Researcher: The target is a FAS1-like dehydratase domain-containing protein from an Alphaproteobacteria bacterium.

Target sequence: MSNPEAPDLTYDGMTVGDVFVDTSVTVKAESIAEFRRAIQAGAGPAAIGEGTCAPPTMAAIWTVPRVMFREWNVPVGGIHARQRWQCAKSIHAGSELRIRISLKEKFVRKERPWVVFESRLTDASGEEVASGEMTIVWPQ

Starting minibinder: MKIKVKREGDLLTITVKDGDSEYTLKVKKLSKSPLIKEVEVDSSGKMMELLKKNPKLKFRVFRIIEIFLQ

Folding the sequences together gives this model.
């Protein structure tokens, strides 16, 4: 979903180290519950467990930049070629997380433009709770 | 559309077959800590787009990953 008032994000306009998102979110208990229900659909209540802690795959939601698409007009047609993430600390309902997304790498491979975005999630004390890398073949 | 799952120690391979096309996603456990996880997608360039277009498949794949990472 694009925001027509957001600035355009272009390949030539990006420089390694640029920060595209620096915002905060509160992790909602209902969001964790909805995610758990979605991944457990048809499984018994013990399959993934219950709790106020976000499952590790939920970290992909915060490290894959839906937030970025609200703040920037990203061109259509890119290919999400690789996703990496790690969780350093448990993410609990009610947590306030700071999400910072920046350009880690920019290169040409097989005549295609490529970018790697880095996401870093920190808690209120500034300590990392999760991080990720999203590799995109940028549209031409 | 068919899903195949293969575990080899700390490596999980998920293969999705859709007609004549085959897509592969690999998940590596790179840390002994249960809280540090790395997911590496290695496909013919189309797996992540397939999952984006198919939410039911995406959550089924995520469920498989979560079970593996427990």
């Amino acid at each position: 979903m694009s925001n027509p008032e957001a600035p355009d994000l272009t390949y030539d306009g990006m420089t390694v180290g640029d920060v595209f998102v620096d915002t905060s979110v509160t992790v909602k208990a209902e969001s964790i519950a909805e995610f758990r229900r979605a991944i457990q659909a048809g499984a018994g209540p013990a399959a993934i467990g219950e709790g106020t802690c976000a499952p590790p795959t939920m970290a992909a939601i915060w490290t894959v930049p839906r937030v970025m698409f609200r703040e920037w007009n990203v061109p259509v047609g890119g290919i999400h070629a690789r996703q990496r993430w790690q969780c350093a600390k448990s993410i609990h309902a009610g947590s306030e997380l700071r999400i910072r997304i920046s350009l880690k790498e920019k290169f040409v491979r097989k005549e295609r433009p490529w970018v790697v975005f880095e996401s870093r999630l920190t808690d209120a004390s500034g300590e990392e709770v999760a991080s990720g890398e999203m590799t995109i073949v940028w549209p031409q | 559309m068919k899903i195949k799952v293969k575990r080899e120690g700390d490596l999980l391979t998920i293969t999705v077959k859709d007609g004549d096309s085959e897509y592969t996603l690999k998940v590596k456990k790179l840390s002994k800590s249960p809280l540090i996880k790395e997911v590496e997608v290695d496909s013919s360039g189309k797996m992540m787009e397939l999952l984006k277009k198919n939410p039911k498949l995406k959550f089924r794949v995520f469920r498989i990953i979560e079970i593996f990472l427990q």

Modeller: All structures and binding effects here are computed rather than measured, so they may be mistaken.

Researcher: The first step is E66Q. The binder's Glu66, in helix 2, lies against the target's Pro55, Pro56 and Thr57, hydrogen bonding to Thr57 and its backbone. What happens?

Modeller: Predicted binding is weaker, and the binder has no reliable placement. Thr57 sits near the start of a target helix, where exposed backbone NH groups often welcome a negative charge. Glutamine keeps the shape but probably loses that attraction.

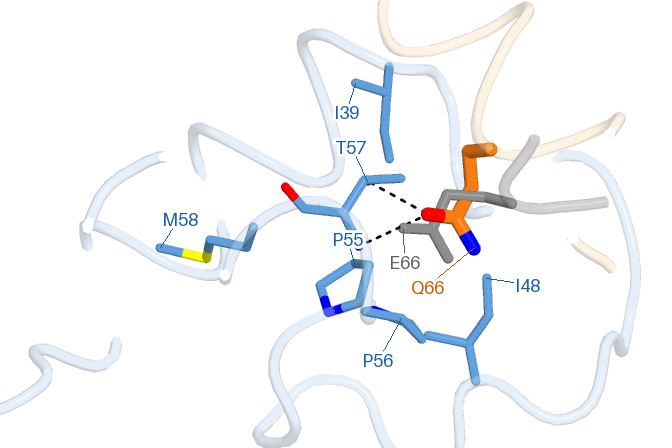
E66Q beside target Pro55, Pro56 and Thr57, with the old side chain gray, the new one orange and target residues blue. Dashes in these pictures mark polar contacts in a single prediction; only those that persist from model to model count as bonds in the text.

Researcher: What about M48F? The binder's Met48, in helix 1, rests on target His80.

Modeller: Predicted affinity increases, making this the template, the design that further changes build on. Phe48 touches target Val64 and Gln83 as well as His80, so the broad ring likely fills this patch better. Binder Glu66 loses contact with target Pro56.

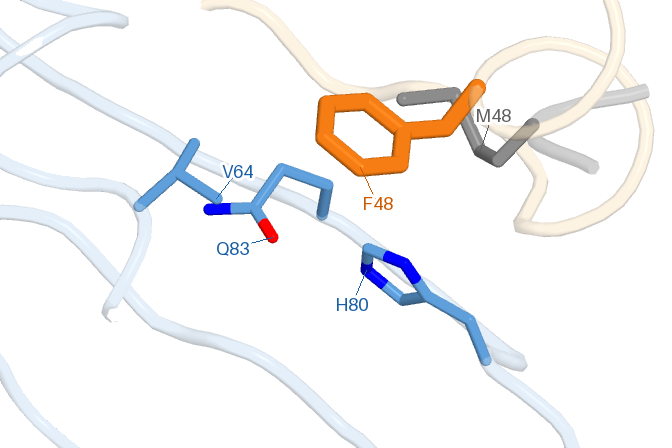
M48F with target Val64, His80 and Gln83.

Researcher: Next is V41I+L51I. Val41, on binder strand 4, leans on target Trp85 and pairs with its backbone. Leu51, in helix 1, has no lasting target contact.

Modeller: The pair is predicted to stabilize the complex, and both changes enter the template. Ile41 keeps the Trp85 interactions and reaches target Thr57, while Ile51 stays out of contact. Binder Val39 and Glu40 gain packing against target Pro56 and Arg84, respectively. The extra carbon at 41 may help, but this step cannot separate the changes.

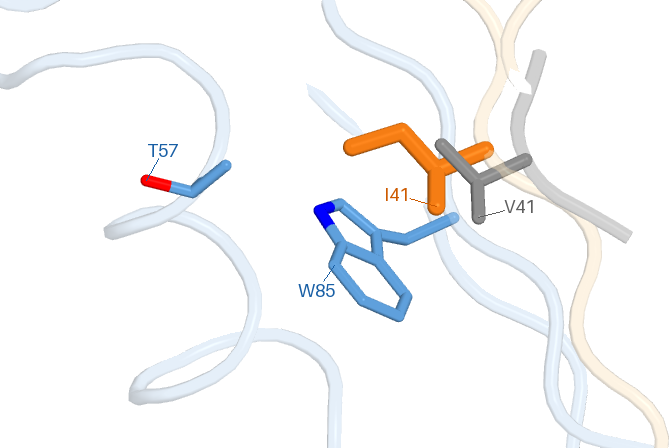
V41I with target Thr57 and Trp85.

Researcher: How does E66K fare? In the template, Glu66 hydrogen bonds to target Thr57 and touches target Ile39, Ile48 and Pro55.

Modeller: It is expected to reduce affinity greatly, and the binder's position becomes uncertain. Lysine cannot accept hydrogen bonds, and its positive charge probably suits the start of that helix poorly.

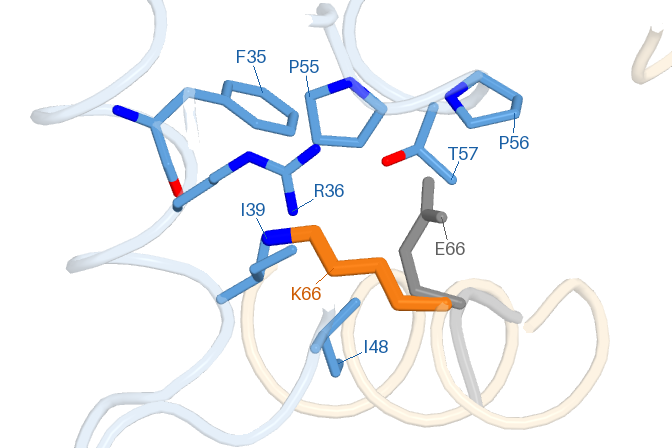
E66K laid onto the template's pose, near target Ile39, Pro55 and Thr57.

Researcher: Consider E40R+F48M. Binder Glu40 forms a salt bridge with target Arg84, and Phe48 contacts target Val64, His80, Gln83 and Trp85.

Modeller: Together they are predicted to weaken binding, so the template stands. Arg40 still touches Arg84 but brings like charges together, and Met48 falls short of Val64. Binder Ile41 also loses target Thr57, and binder Glu49 its hydrogen bond to target His80. Both repulsion and poorer packing could contribute.

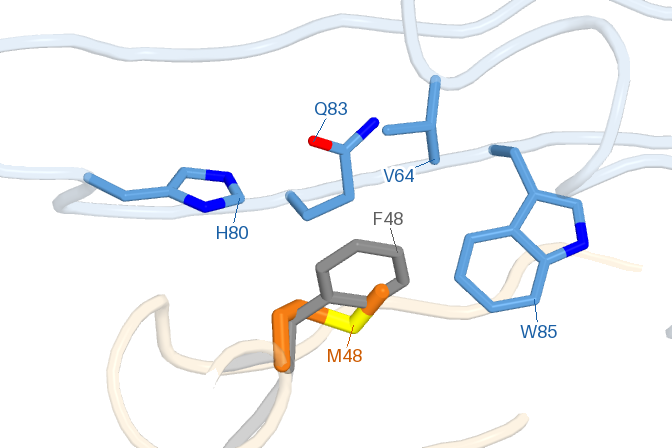
F48M with target Val64, His80, Gln83 and Trp85.

Researcher: And I41V alone? Binder Ile41 touches target Thr57 and Trp85 and pairs with the Trp85 backbone.

Modeller: Predicted affinity decreases sharply. The binder slides along the target strand: Val41 now pairs with Gln83, and binder Val39 with Trp85 instead of Cys87. Val41 still touches Trp85 but not Thr57. This isolates position 41 and suggests that isoleucine's extra bulk matters, so it stays.

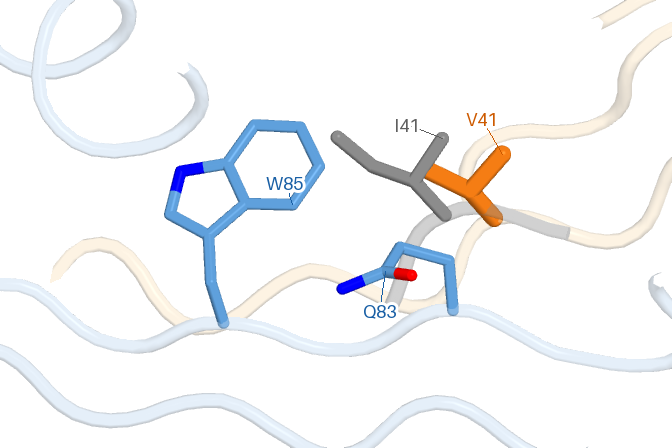
I41V with target Gln83 and Trp85, the old binder laid onto the new pose.

Researcher: What does D42Q do? Asp42, on binder strand 4, makes a salt bridge with target Arg82 and lies against Arg84.

Modeller: It is predicted to destabilize the complex and is dropped. Gln42 still touches Arg84, but a neutral hydrogen bond to Arg82 replaces the salt bridge, probably a poor trade beside these arginines. Binder Val39 and Ile41 also lose their packing on target Pro56 and Thr57.

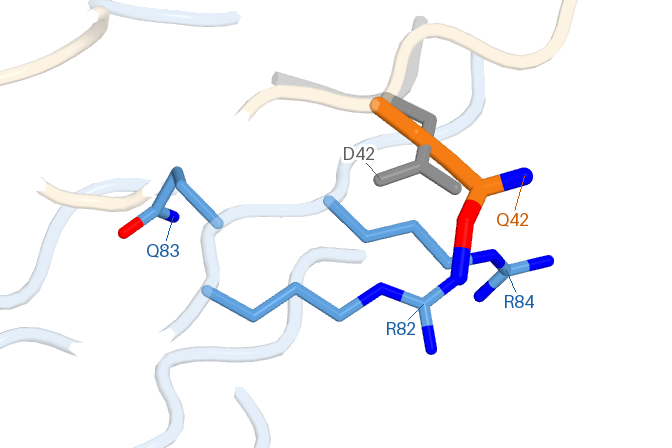
D42Q with target Arg82, Gln83 and Arg84.

Researcher: Take E66I. Besides bonding to target Thr57, Glu66 touches the nonpolar target residues Ile39, Ile48 and Pro55.

Modeller: Predicted binding is much weaker, with no dependable pose. Hydrophobic bulk apparently cannot make up for leaving Thr57 without its hydrogen-bond partner.

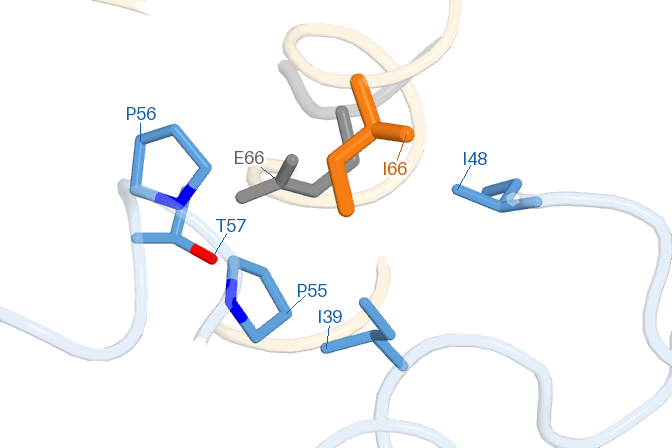
E66I laid onto the template's pose, near target Ile39, Ile48 and Thr57.

Researcher: Then E66R, which puts a long polar side chain where Glu66 meets target Thr57?

Modeller: Predicted affinity decreases steeply, and the binding arrangement is unresolved. Arginine donates hydrogen bonds, whereas this site seems to need an acceptor, and it reverses the charge as lysine does.

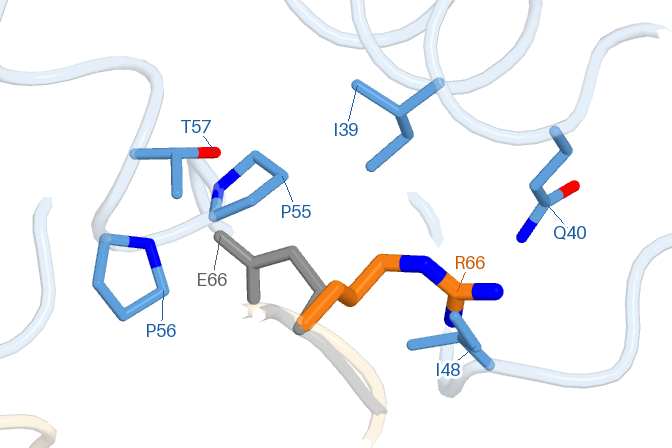
E66R laid onto the template's pose, near target Ile39, Gln40 and Thr57.

Researcher: What about E66P, replacing the same Thr57 partner in binder helix 2?

Modeller: It is predicted to destabilize the complex severely, leaving no trustworthy placement. Proline lacks the carboxylate and may also distort the helix.

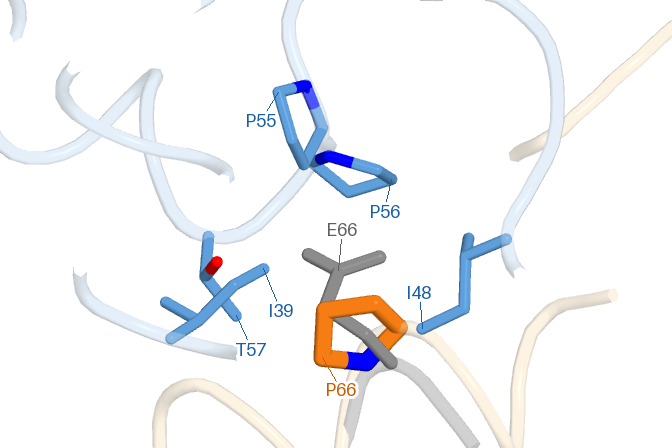
E66P laid onto the template's pose, near target Pro55, Pro56 and Thr57.

Researcher: Now E38P+I41E, both on binder strand 4. Glu38 touches target Ala88, while Ile41 contacts target Thr57 and Trp85 and pairs with the latter's backbone.

Modeller: The combination is expected to reduce affinity substantially, and no clear pose emerges. Proline may disrupt the strand, and glutamate puts a charge where a nonpolar side chain was packed. Either could be responsible, and neither is kept.

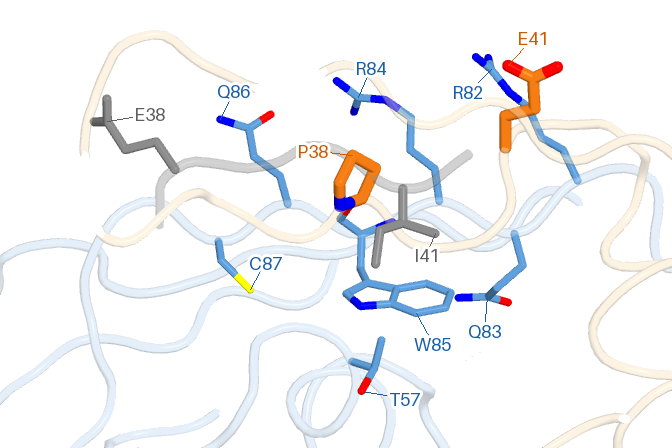
E38P+I41E laid onto the template's pose, with target Thr57 and Arg82 through Cys87.

Researcher: And E66G, removing the side chain that bonds to target Thr57 and touches Pro55?

Modeller: Predicted binding is far weaker, again without a settled position. Glycine is too small to crowd the target, so the likely costs are lost interactions and a floppier helix. Glu66 remains in the template.

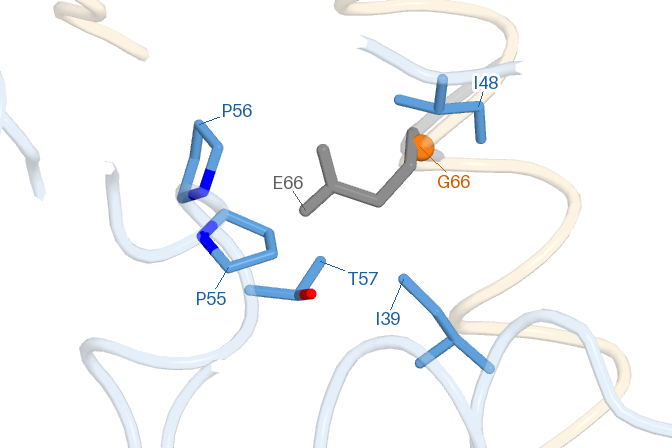
E66G laid onto the template's pose, near target Ile48, Pro55 and Thr57.

Researcher: How about D42I? Binder Asp42 pairs its charge with target Arg82 and touches Arg84.

Modeller: This is predicted to weaken binding, so Asp42 stays. Ile42 lies against both arginines without a salt bridge. Binder Arg63 gains contact with target Gln40, but the Val39 and Ile41 contacts lost with glutamine disappear here too. The two substitutions suggest that the negative charge matters.

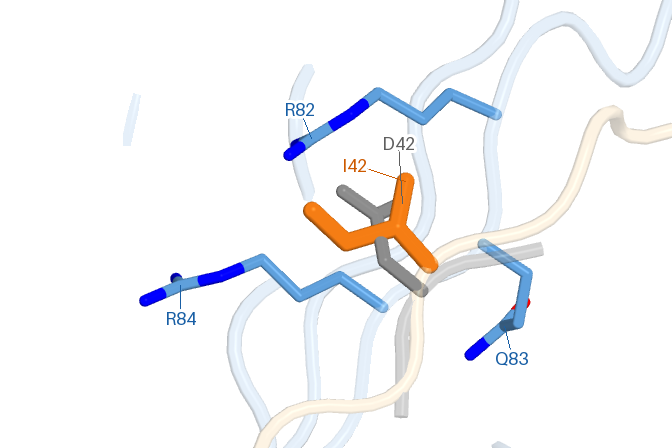
D42I with target Arg82, Gln83 and Arg84.

Researcher: Next, E38D shortens the acidic binder side chain that touches target Ala88. What is the result?

Modeller: Predicted affinity increases greatly, and this becomes the template. The pose shifts, with Asp38 forming a salt bridge to target Arg84 and both touching and hydrogen bonding to Gln86. Binder Lys37 now pairs with the target's Cys87 backbone, binder Val39 leaves Cys87 and Pro56 to pair with Trp85, and binder Leu30 reaches Arg84.

The shorter acid probably suits this new strand alignment. I41V produces a similar slide with the opposite outcome, so sliding alone does not explain the gain.

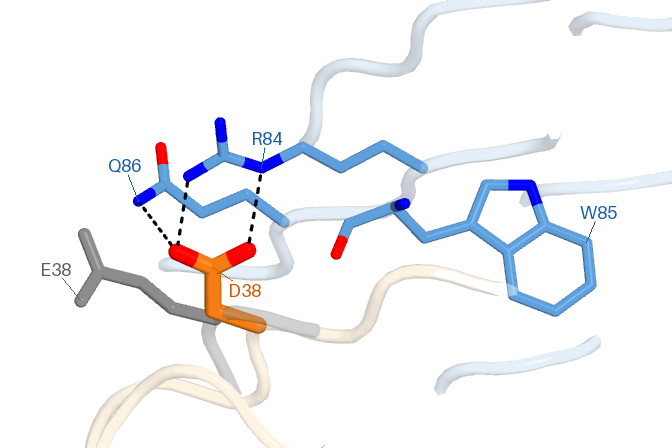
E38D with target Arg84, Trp85 and Gln86, the old binder laid onto the new pose.

Researcher: From there, what about F48L+E66A? Binder Phe48 now contacts target His80, Arg82 and Gln83. Glu66 still bonds to target Thr57 and touches its Ile48, Pro55 and Pro56.

Modeller: The pair is predicted to weaken binding drastically, with no credible pose, and is dropped. Losing the carboxylate could be enough, given the other changes at 66, but the effect of removing the aromatic ring cannot be separated.

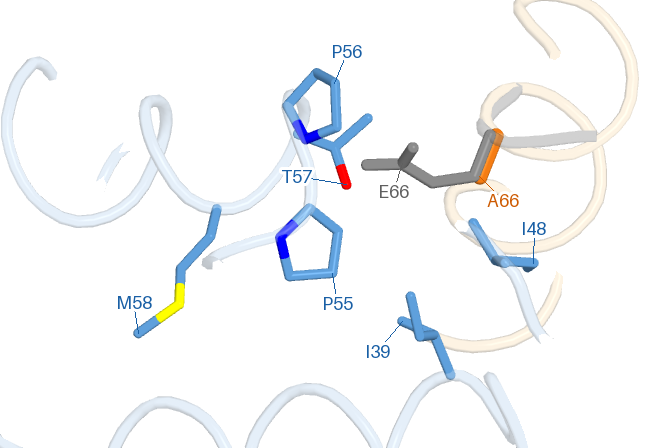
E66A laid onto the template's pose, near target Pro55, Pro56 and Thr57.

Researcher: What does Y23K do? Tyr23, on binder strand 3, has no consistent contact with the target.

Modeller: Predicted affinity is essentially unchanged, and the template keeps tyrosine. Lys23 also stays clear of the target, which likely explains the tolerance. Elsewhere, binder Phe62 gains contact with target Trp85, and binder Gln70 loses target Ile48.

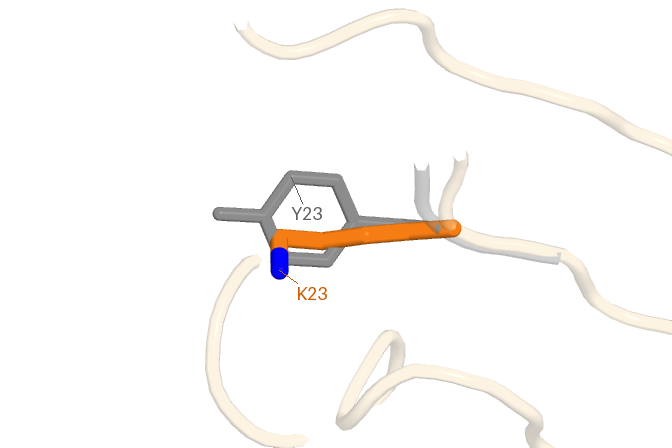
Y23K, with no target residue close enough to be drawn.

Researcher: And Q70V? Gln70, at the binder's C-terminus, rests against target Ile48.

Modeller: Predicted binding stays about the same, so the change is not adopted. Val70 makes no persistent target contact, suggesting that this terminal interaction contributes little.

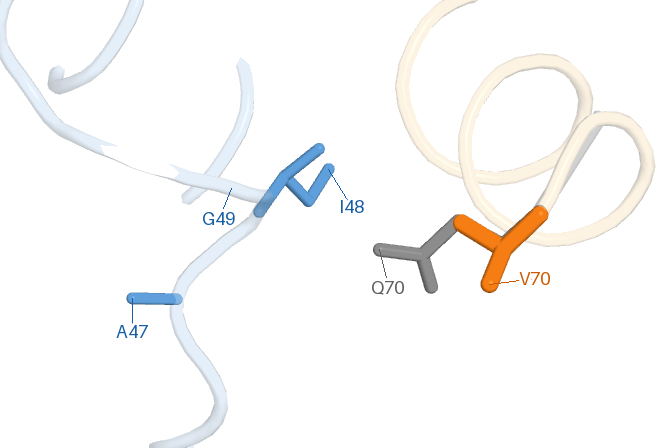
Q70V with target Ala47, Ile48 and Gly49.

Researcher: Which design comes out best overall?

Modeller: The template carrying E38D+V41I+M48F+L51I. Its predicted binding is much stronger than the starting design's, and its interface is modelled with confidence.

Final sequence: MKIKVKREGDLLTITVKDGDSEYTLKVKKLSKSPLIKDVEIDSSGKMFELIKKNPKLKFRVFRIIEIFLQ

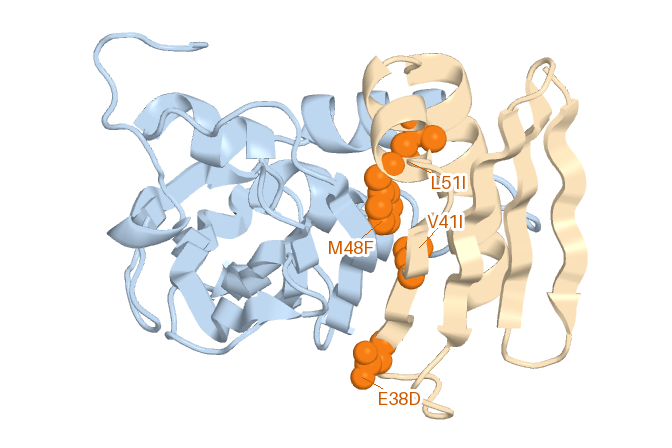
The final complex, with the target pale blue, the binder pale orange and side chains differing from the start as orange spheres.

Researcher: So what does this target want from a binder?

Modeller: The predictions favor a strand that extends the target's sheet. Binder residues 37, 39, 41 and 43 pair with the backbones of target Cys87, Trp85, Gln83 and Ala81, respectively. Binder Val39 and Ile41 cover Trp85, with isoleucine preferred over valine at 41 in the earlier alignment. The intervening binder positions suit acids: Asp38 meets target Arg84, while Glu40 and Asp42 meet Arg82.

On the binder's helices, the predictions favor aromatic Phe48 against target His80 and Gln83 and, above all, Glu66 bonding to target Thr57. Binder Phe59, Phe62, Arg63 and Ile65 add contacts across target Phe35, Ala38, Ile39, Gln40 and Thr57, though no step tests them. Binder positions 23 and 70 appear tolerant.

Avoid replacing Glu66, even with glutamine, removing the charge at 42, or shrinking Ile41 or Phe48. Positive charge facing the target's arginines, proline in the pairing strand and an acid at 41 also look unfavorable, although that evidence comes only from combined changes.